The target is Rho termination factor-like N-terminal domain-containing protein.

Target sequence: MAYVTYKGTNASLTLHGTRFEPKVPVLIESESVLKKLRDRVDFEIREEKVIPLEDLTLVQLKDKAKASEIEGFSDMKKPELIKALRDKENAALGDDLGGKKEKDNANTDDPPTA

Starting minibinder sequence: SMAYKKLKRFIKGLPKKVRDFYKKQMKVYMELLKKYGGKLSGDDLNEEAQSKFQPELEKLLKKYPDEKAEIIKSEIKVNDLYYEIYDAAN

In silico complex, binder last:
Amino acid sequence: MAYVTYKGTNASLTLHGTRFEPKVPVLIESESVLKKLRDRVDFEIREEKVIPLEDLTLVQLKDKAKASEIEGFSDMKKPELIKALRDKENAALGDDLGGKKEKDNANTDDPPTA
Amino acid sequence: SMAYKKLKRFIKGLPKKVRDFYKKQMKVYMELLKKYGGKLSGDDLNEEAQSKFQPELEKLLKKYPDEKAEIIKSEIKVNDLYYEIYDAAN
């Protein structure tokens, strides 16, 4: 995902379901939309550096869990902290919408019993 | 095309002041599509149509501040339908 800022001469430009205004960054999560906008000189794209929760240290994960008010965080192991943080983030998103049917994919966490 | 019929129906259902704006923008968009549809991208055509009507859109938004959110939703929907028309033509 990335913050996208329109830099053209219109007071606004609406593309891909989003209204852009000059100098106003908009968070765009869709990589297919970002790919189309990266080729245009009238947009500036600043990639949002999101450190995957898996790459954080246990101390960092506990600090995030404390800030998110997750109870019992001090006794949790790293996988448990990652899951609790993701569940809290999903609850806090307030439905962004993209159709909201999130398709989470647990298929990576318990691959077919094999 | 089915997408063009959808666009005409959507515009017909808009309030009169907004409807007249988008009827004009649609006519210009269809002329641009006919002239440049195989040469320019859907993003380029949507931008060009919007640029030609930008001062008038800003006047509408300023004149009707209580309807700003609905006018922005209408612009988003019209532009989505322009993409569908582009894809059907190319």

Every structure and every effect on binding described here is predicted by computation, not measured.

## Candidate 1: D44R/Q50T

We begin on the binder's third helix. D44 forms a salt bridge with target R40, while Q50 rests against target L13 and T14 and hydrogen-bonds to the T14 backbone.

The calculation strongly disfavors D44R/Q50T, so the starting design remains our baseline. No reliable bound arrangement emerges. Arginine would put a positive charge beside R40, and threonine is probably too short to reach the backbone. Either could be responsible.

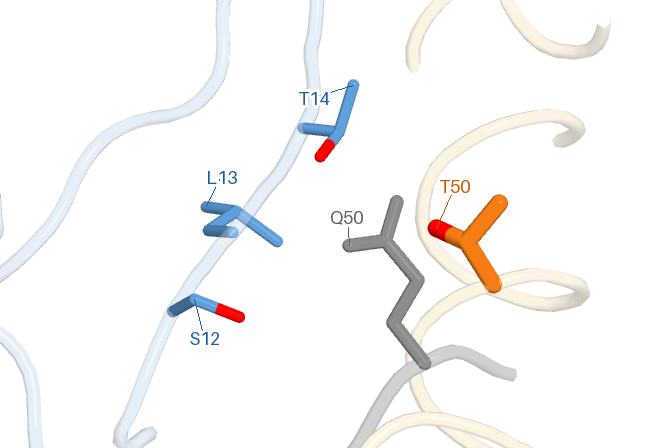
Q50T beside target S12, L13 and T14, with the old side chain gray, the new one orange and target residues blue. Only one of the repeated predictions is pictured each time, with dashes for its possible hydrogen bonds; some don't hold up in repeat predictions, and the text doesn't count them.

## Candidate 2: K17E/P55K/L57F

Binder K17, in a loop, and P55, in helix 3, have no lasting contact with the target. Nearby L57 just grazes target S12 and R19.

Predicted binding is reduced. The new glutamate and lysine stay out of the interface, and phenylalanine touches as lightly as leucine did. Elsewhere, binder N79 gains a hydrogen bond to the target's H16 backbone, while binder I76 loses touch with target T14. These contacts do not clearly explain the loss.

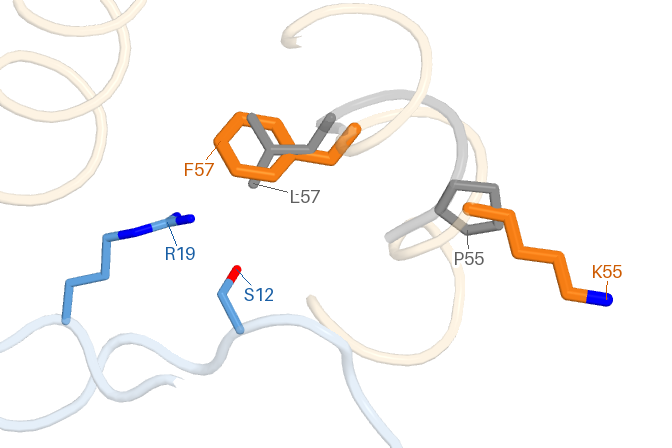
L57F and P55K with target S12 and R19.

## Candidate 3: S51Q/E75Y

Here we have a mutation on each of the contacting helices. S51, on helix 3, hydrogen-bonds to target N10, and E75, on helix 4, lies against target T14.

This candidate is expected to be a much weaker binder, and it cannot be placed on the target with confidence. Both side chains grow, so crowding is a plausible cause, though we cannot say at which site.

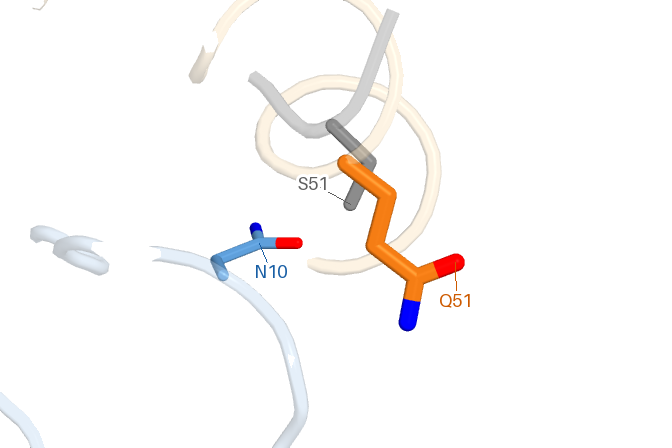
S51Q laid onto the baseline pose, next to target N10.

## Candidate 4: D43F/Q50H/E58H

Now three polar residues along helix 3 become rings. D43 touches and hydrogen-bonds to target H16, Q50 holds the backbone of target T14, and E58 meets target A11 while pairing with the charge of target R19.

Predicted binding falls steeply, leaving no trustworthy complex to inspect. Phenylalanine cannot make aspartate's hydrogen bond, and the histidines may lack the reach of the flexible side chains they replace.

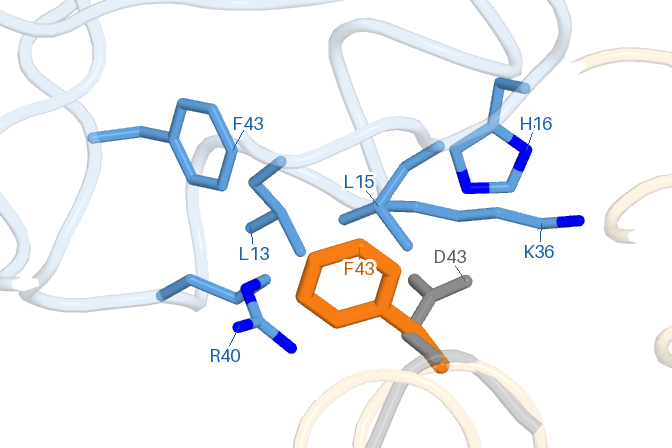
D43F laid onto the baseline pose, among target L13, L15, H16, K36, R40 and F43.

## Candidate 5: E75W/I76L

Let us turn to a pair of neighbors on helix 4. Both E75 and I76 sit against target T14, and I76 also touches target G17.

The pair is heavily disfavored by the calculation, which finds no convincing way to seat the binder. Tryptophan may be too bulky here, as tyrosine may have been earlier. But leucine branches differently from isoleucine and could also spoil the fit.

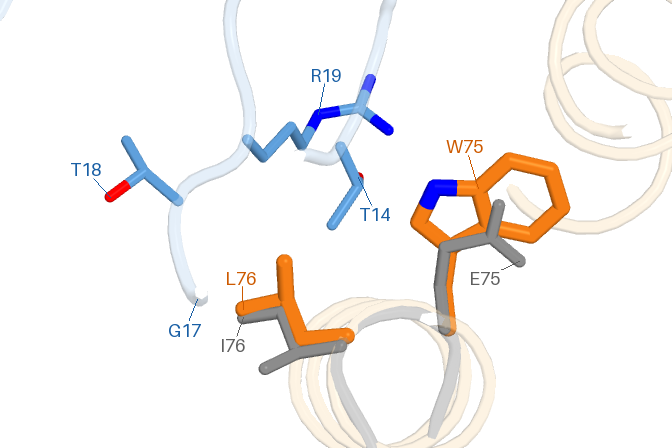
I76L and E75W overlaid on the baseline pose, with target T14, G17, T18 and R19.

## Candidate 6: K27D/Q50E/L57T

K27, on binder helix 2, makes no persistent target contact, and L57 only brushes target S12 and R19. Q50 is more closely engaged, lying along target L13 and T14.

We get a much weaker predicted binder, with no dependable pose. Glutamate has nearly the shape of glutamine, but it adds a charge and lacks the amide's hydrogen-bond donor. That could break the bond to the T14 backbone, although the other mutations may contribute.

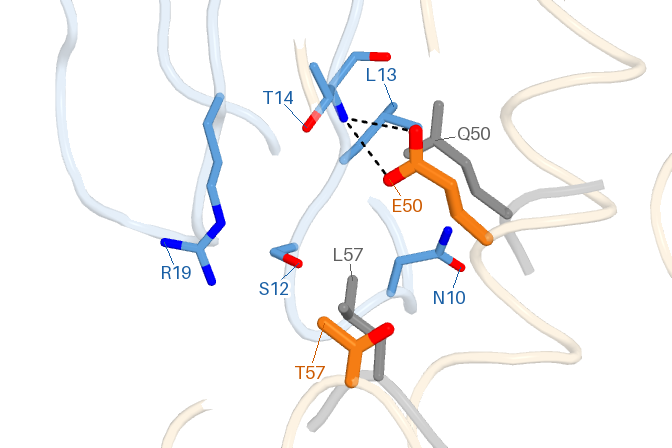
Q50E and L57T with target N10, S12, L13, T14 and R19.

## Candidate 7: D43W/Q54H

Binder D43, remember, hydrogen-bonds to target H16. Further along helix 3, Q54 lies against a target loop, touching N10 and A11 and hydrogen-bonding to S12.

Predicted binding is greatly reduced, and the binder's placement becomes uncertain. A likely reading is that tryptophan is too large for aspartate's place, that histidine presents its polar atoms poorly to the loop, or both.

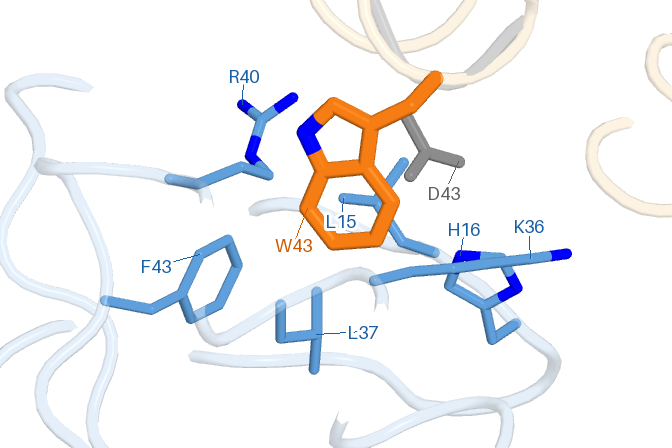
D43W overlaid on the baseline pose, near target L15, H16, K36, L37, R40 and F43.

## Candidate 8: F10E/Q54N

This time Q54, the binder's contact with the target's N10 to S12 loop, is shortened but keeps its amide. F10, on helix 1, has no regular contact with the target.

Predicted binding is essentially unchanged, and we keep the baseline. Binder N54 still touches N10 and bonds to S12, and it trades packing against A11 for hydrogen bonds to the A11 and S12 backbone. Binder N46 now meets target L15, and binder E58 and E75 bond to target S12 and T14 respectively, while I76 slips off T14. The loop seems to accept a shorter side chain, but new contacts need not mean a net gain.

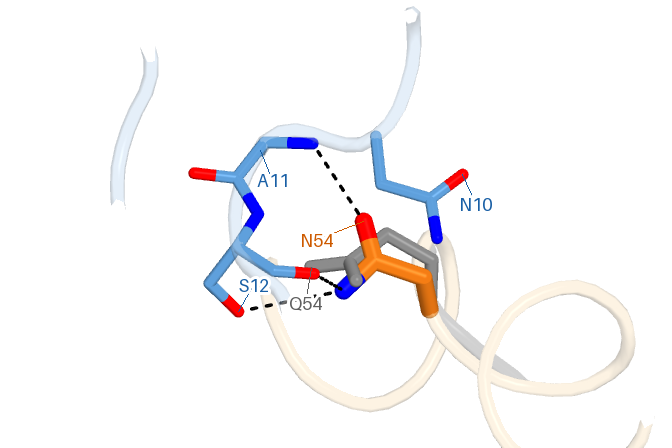
Q54N against target N10, A11 and S12.

## Candidate 9: E47R/E75I

E47, on helix 3, has mixed surroundings: it leans on target L13 and forms a salt bridge with target R40, yet lies near the negative target D42. Binder E75 touches target T14.

The calculation disfavors this candidate by a wide margin and offers no credible complex. Arginine might suit D42, but it would swap attraction to R40 for repulsion. Isoleucine at 75 may add a poor fit of its own.

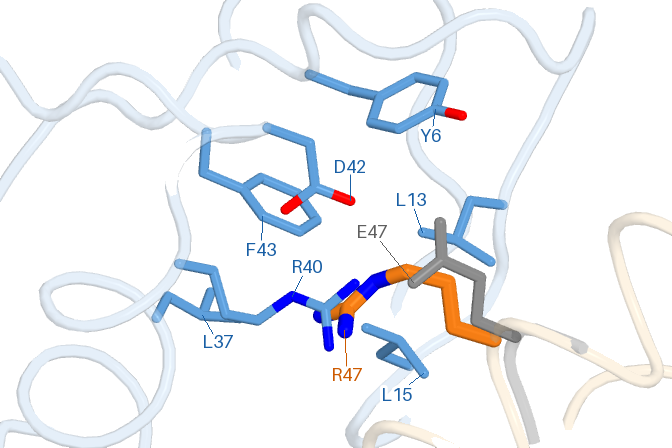
E47R placed on the baseline pose, with target residues including L13, R40 and D42.

## Candidate 10: Q50R/E58R/N79H

On helix 3, Q50 bonds to the backbone of target T14, and E58 pairs with target R19. On helix 4, N79 makes only glancing contact with T14.

A far weaker binder is expected, with no settled position on the target. Arginine at 58 would face another positive charge, and arginine at 50 is probably too long to preserve the backbone bond. We cannot separate out the histidine's part.

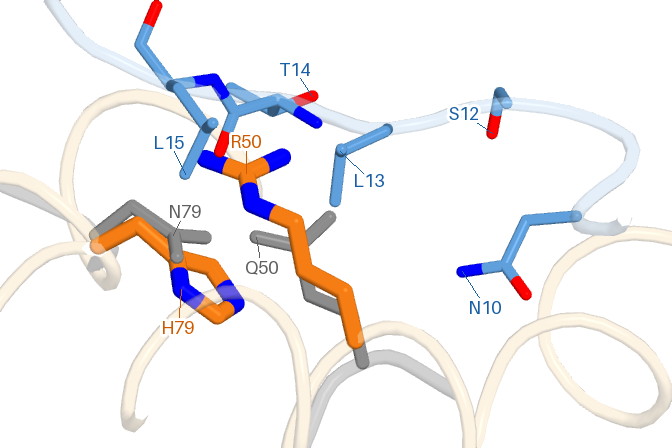
Q50R and N79H placed on the baseline pose, beside target N10, S12, L13, T14 and L15.

## Candidate 11: S51E/Q54L

These binder positions, about a helical turn apart, face the same target loop. S51 hydrogen-bonds to its N10, and Q54 to its S12.

Predicted binding drops sharply, and the modelled complex is unreliable. Leucine's side chain cannot hydrogen-bond, so it may leave the loop's polar groups without partners. Glutamate, like glutamine before it, may be too long for position 51.

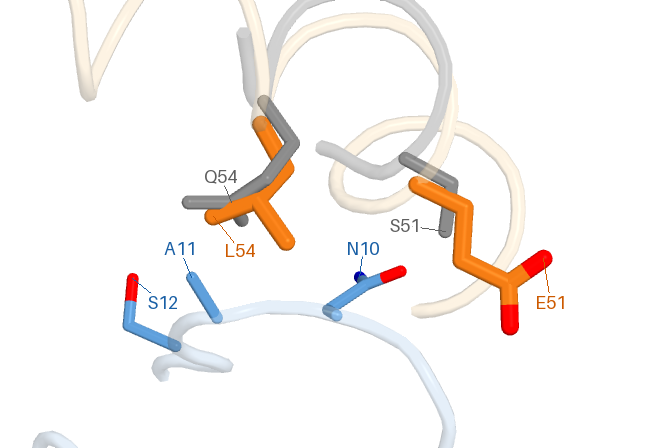
Q54L and S51E laid onto the baseline pose, facing target N10, A11 and S12.

## Candidate 12: Q50E/Q54P/P55K

Here a proline effectively moves back one place in helix 3, and position 50 becomes acidic. Q50 contacts target L13 and T14, Q54 contacts target N10 through S12, and P55 has no steady partner.

This combination is strongly disfavored by the calculation, and no clear binding mode appears. Proline removes the polar side chain at 54 and may distort the helix, while glutamate at 50 again lacks a hydrogen-bond donor.

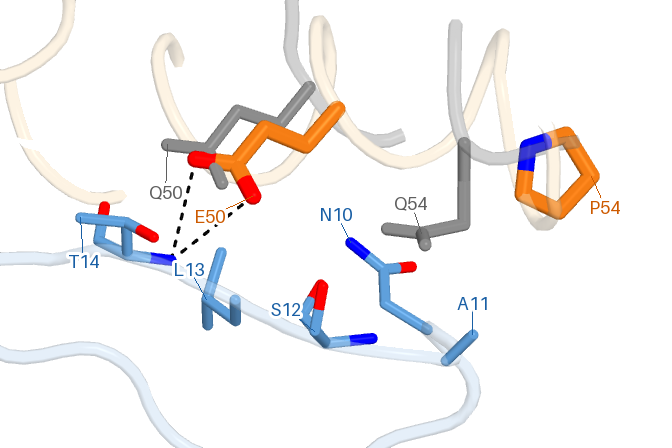
Q50E and Q54P with target N10 through T14.

## Candidate 13: Q54D/A69K

Binder Q54, which touches target N10 and A11 and bonds to S12, now becomes aspartate. A69, on helix 4, has no sustained target contact.

Predicted binding is greatly improved, and Q54D/A69K becomes the baseline. D54 stays against N10 and A11 and hydrogen-bonds to the backbone of A11 and S12. A short, charged carboxylate is a good acceptor for a loop's backbone NH groups, which may explain why neutral asparagine made similar bonds without a similar gain. K69 does not engage the target, so D54 is the likelier cause, but it is never tested alone.

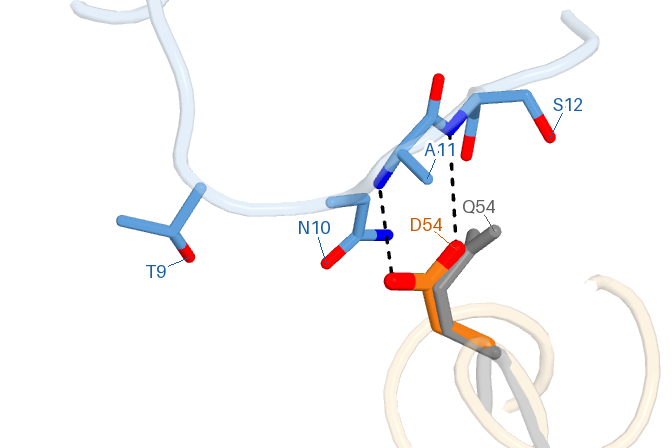
Q54D with target T9, N10, A11 and S12, the old binder laid onto the new pose.

## Candidate 14: E47Q/S51T/E70K

We return to binder E47, which touches target L13 and sits near both the positive R40 and the negative D42. Binder S51 bonds to target N10, and E70, on helix 4, has no consistent target partner.

The calculation favors this candidate, so all three mutations join the baseline. Q47 keeps the L13 contact and hydrogen-bonds to both R40 and D42, plausibly giving up a salt bridge to escape repulsion. T51 retains the bond to N10 and also nestles against it. Binder D43 now touches R40, while K70 stays clear of the interface. The credit cannot be divided among the mutations.

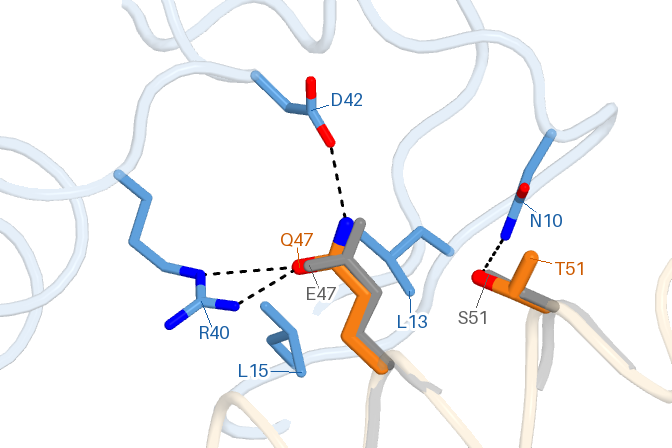
E47Q and S51T with target N10, L13, L15, R40 and D42.

## Candidate 15: D43E/D44M/Q47N

All three of these binder residues meet target R40. D43 touches it while bonding to target H16, D44 supplies the salt bridge, and Q47 links it with target D42.

Against the updated baseline, this is expected to be a much weaker binder, and its pose is unresolved. Methionine cannot form the salt bridge, and changing the lengths at 43 and 47 probably misplaces their hydrogen-bonding groups.

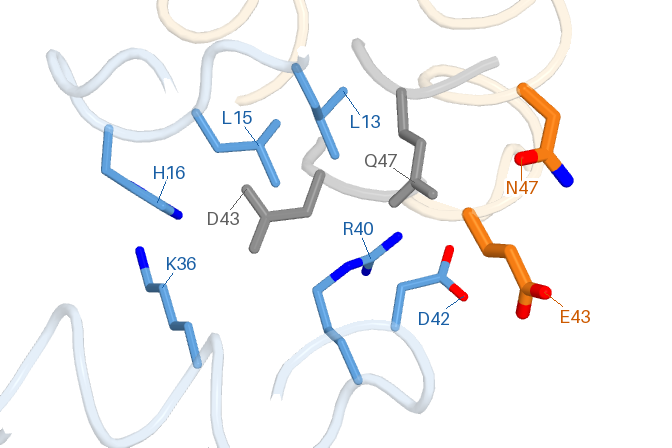
D43E and Q47N laid onto the baseline pose, with target L13, L15, H16, K36, R40 and D42.

## Candidate 16: D43N/D54T

Two binder aspartates become neutral. D43 contacts target H16 and R40, and D54 grips the backbone of target A11 and S12.

Predicted binding is much reduced, so the baseline stands. The binder shifts on the target. N43 preserves its predecessor's contacts, but T54 merely touches A11, losing the backbone bonds and the contact with target N10. Binder E58 gains a hydrogen bond to target S12 and a salt bridge to R19, apparently without compensating. The contacts point to position 54, though the lost charge at 43 may matter too.

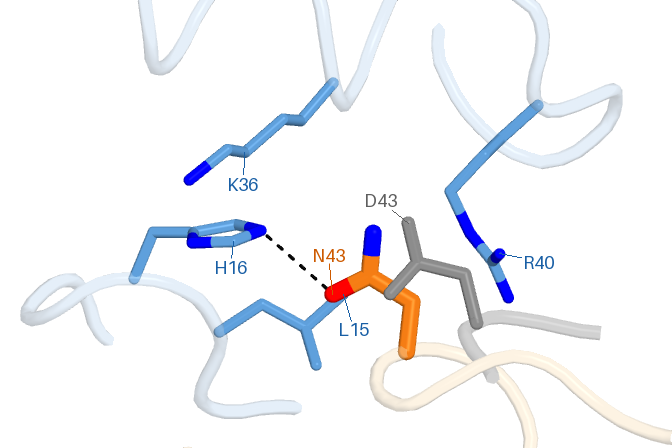
D43N beside target L15, H16, K36 and R40.

## What this target wants

The best design is candidate 14, which carries E47Q/S51T/Q54D/A69K/E70K. It has a confidently modelled interface and is expected to bind far more strongly than the starting design.

Final sequence: SMAYKKLKRFIKGLPKKVRDFYKKQMKVYMELLKKYGGKLSGDDLNQEAQTKFDPELEKLLKKYPDEKKKIIKSEIKVNDLYYEIYDAAN

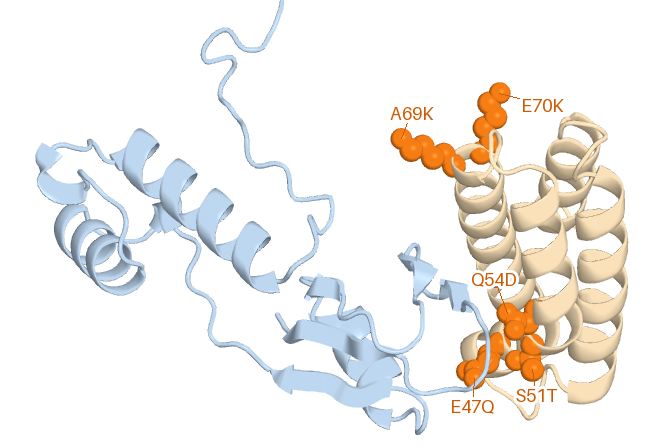
The whole final complex, with the target pale blue, the binder pale orange and side chains that differ from the start as orange spheres.

The predictions favor a polar face on binder helix 3, with closely matched side-chain lengths. They prefer aspartate at 54 for the target's A11 and S12 backbone, a small hydroxyl-bearing threonine at 51 for target N10, and neutral glutamine at 47 between target R40 and D42. They also favor keeping binder Q50 against the target's T14 backbone, D43 at target H16, and D44 opposite target R40.

Helix 4 completes the surface: binder I72 meets target R19, binder E75, I76 and N79 gather around target T14, and binder Y83 rests on target H16. Back on helix 3, E58 touches target A11, but its original salt bridge is absent from the final model.

Because mutations always come in groups, these preferences are inferences. With that caution, the predictions argue against large rings at binder positions 43 and 75, longer side chains at 51, replacing the glutamine at 50, and positive charges facing the target's arginines. At 54, they favor keeping a short, negatively charged side chain that can accept hydrogen bonds from the target's loop.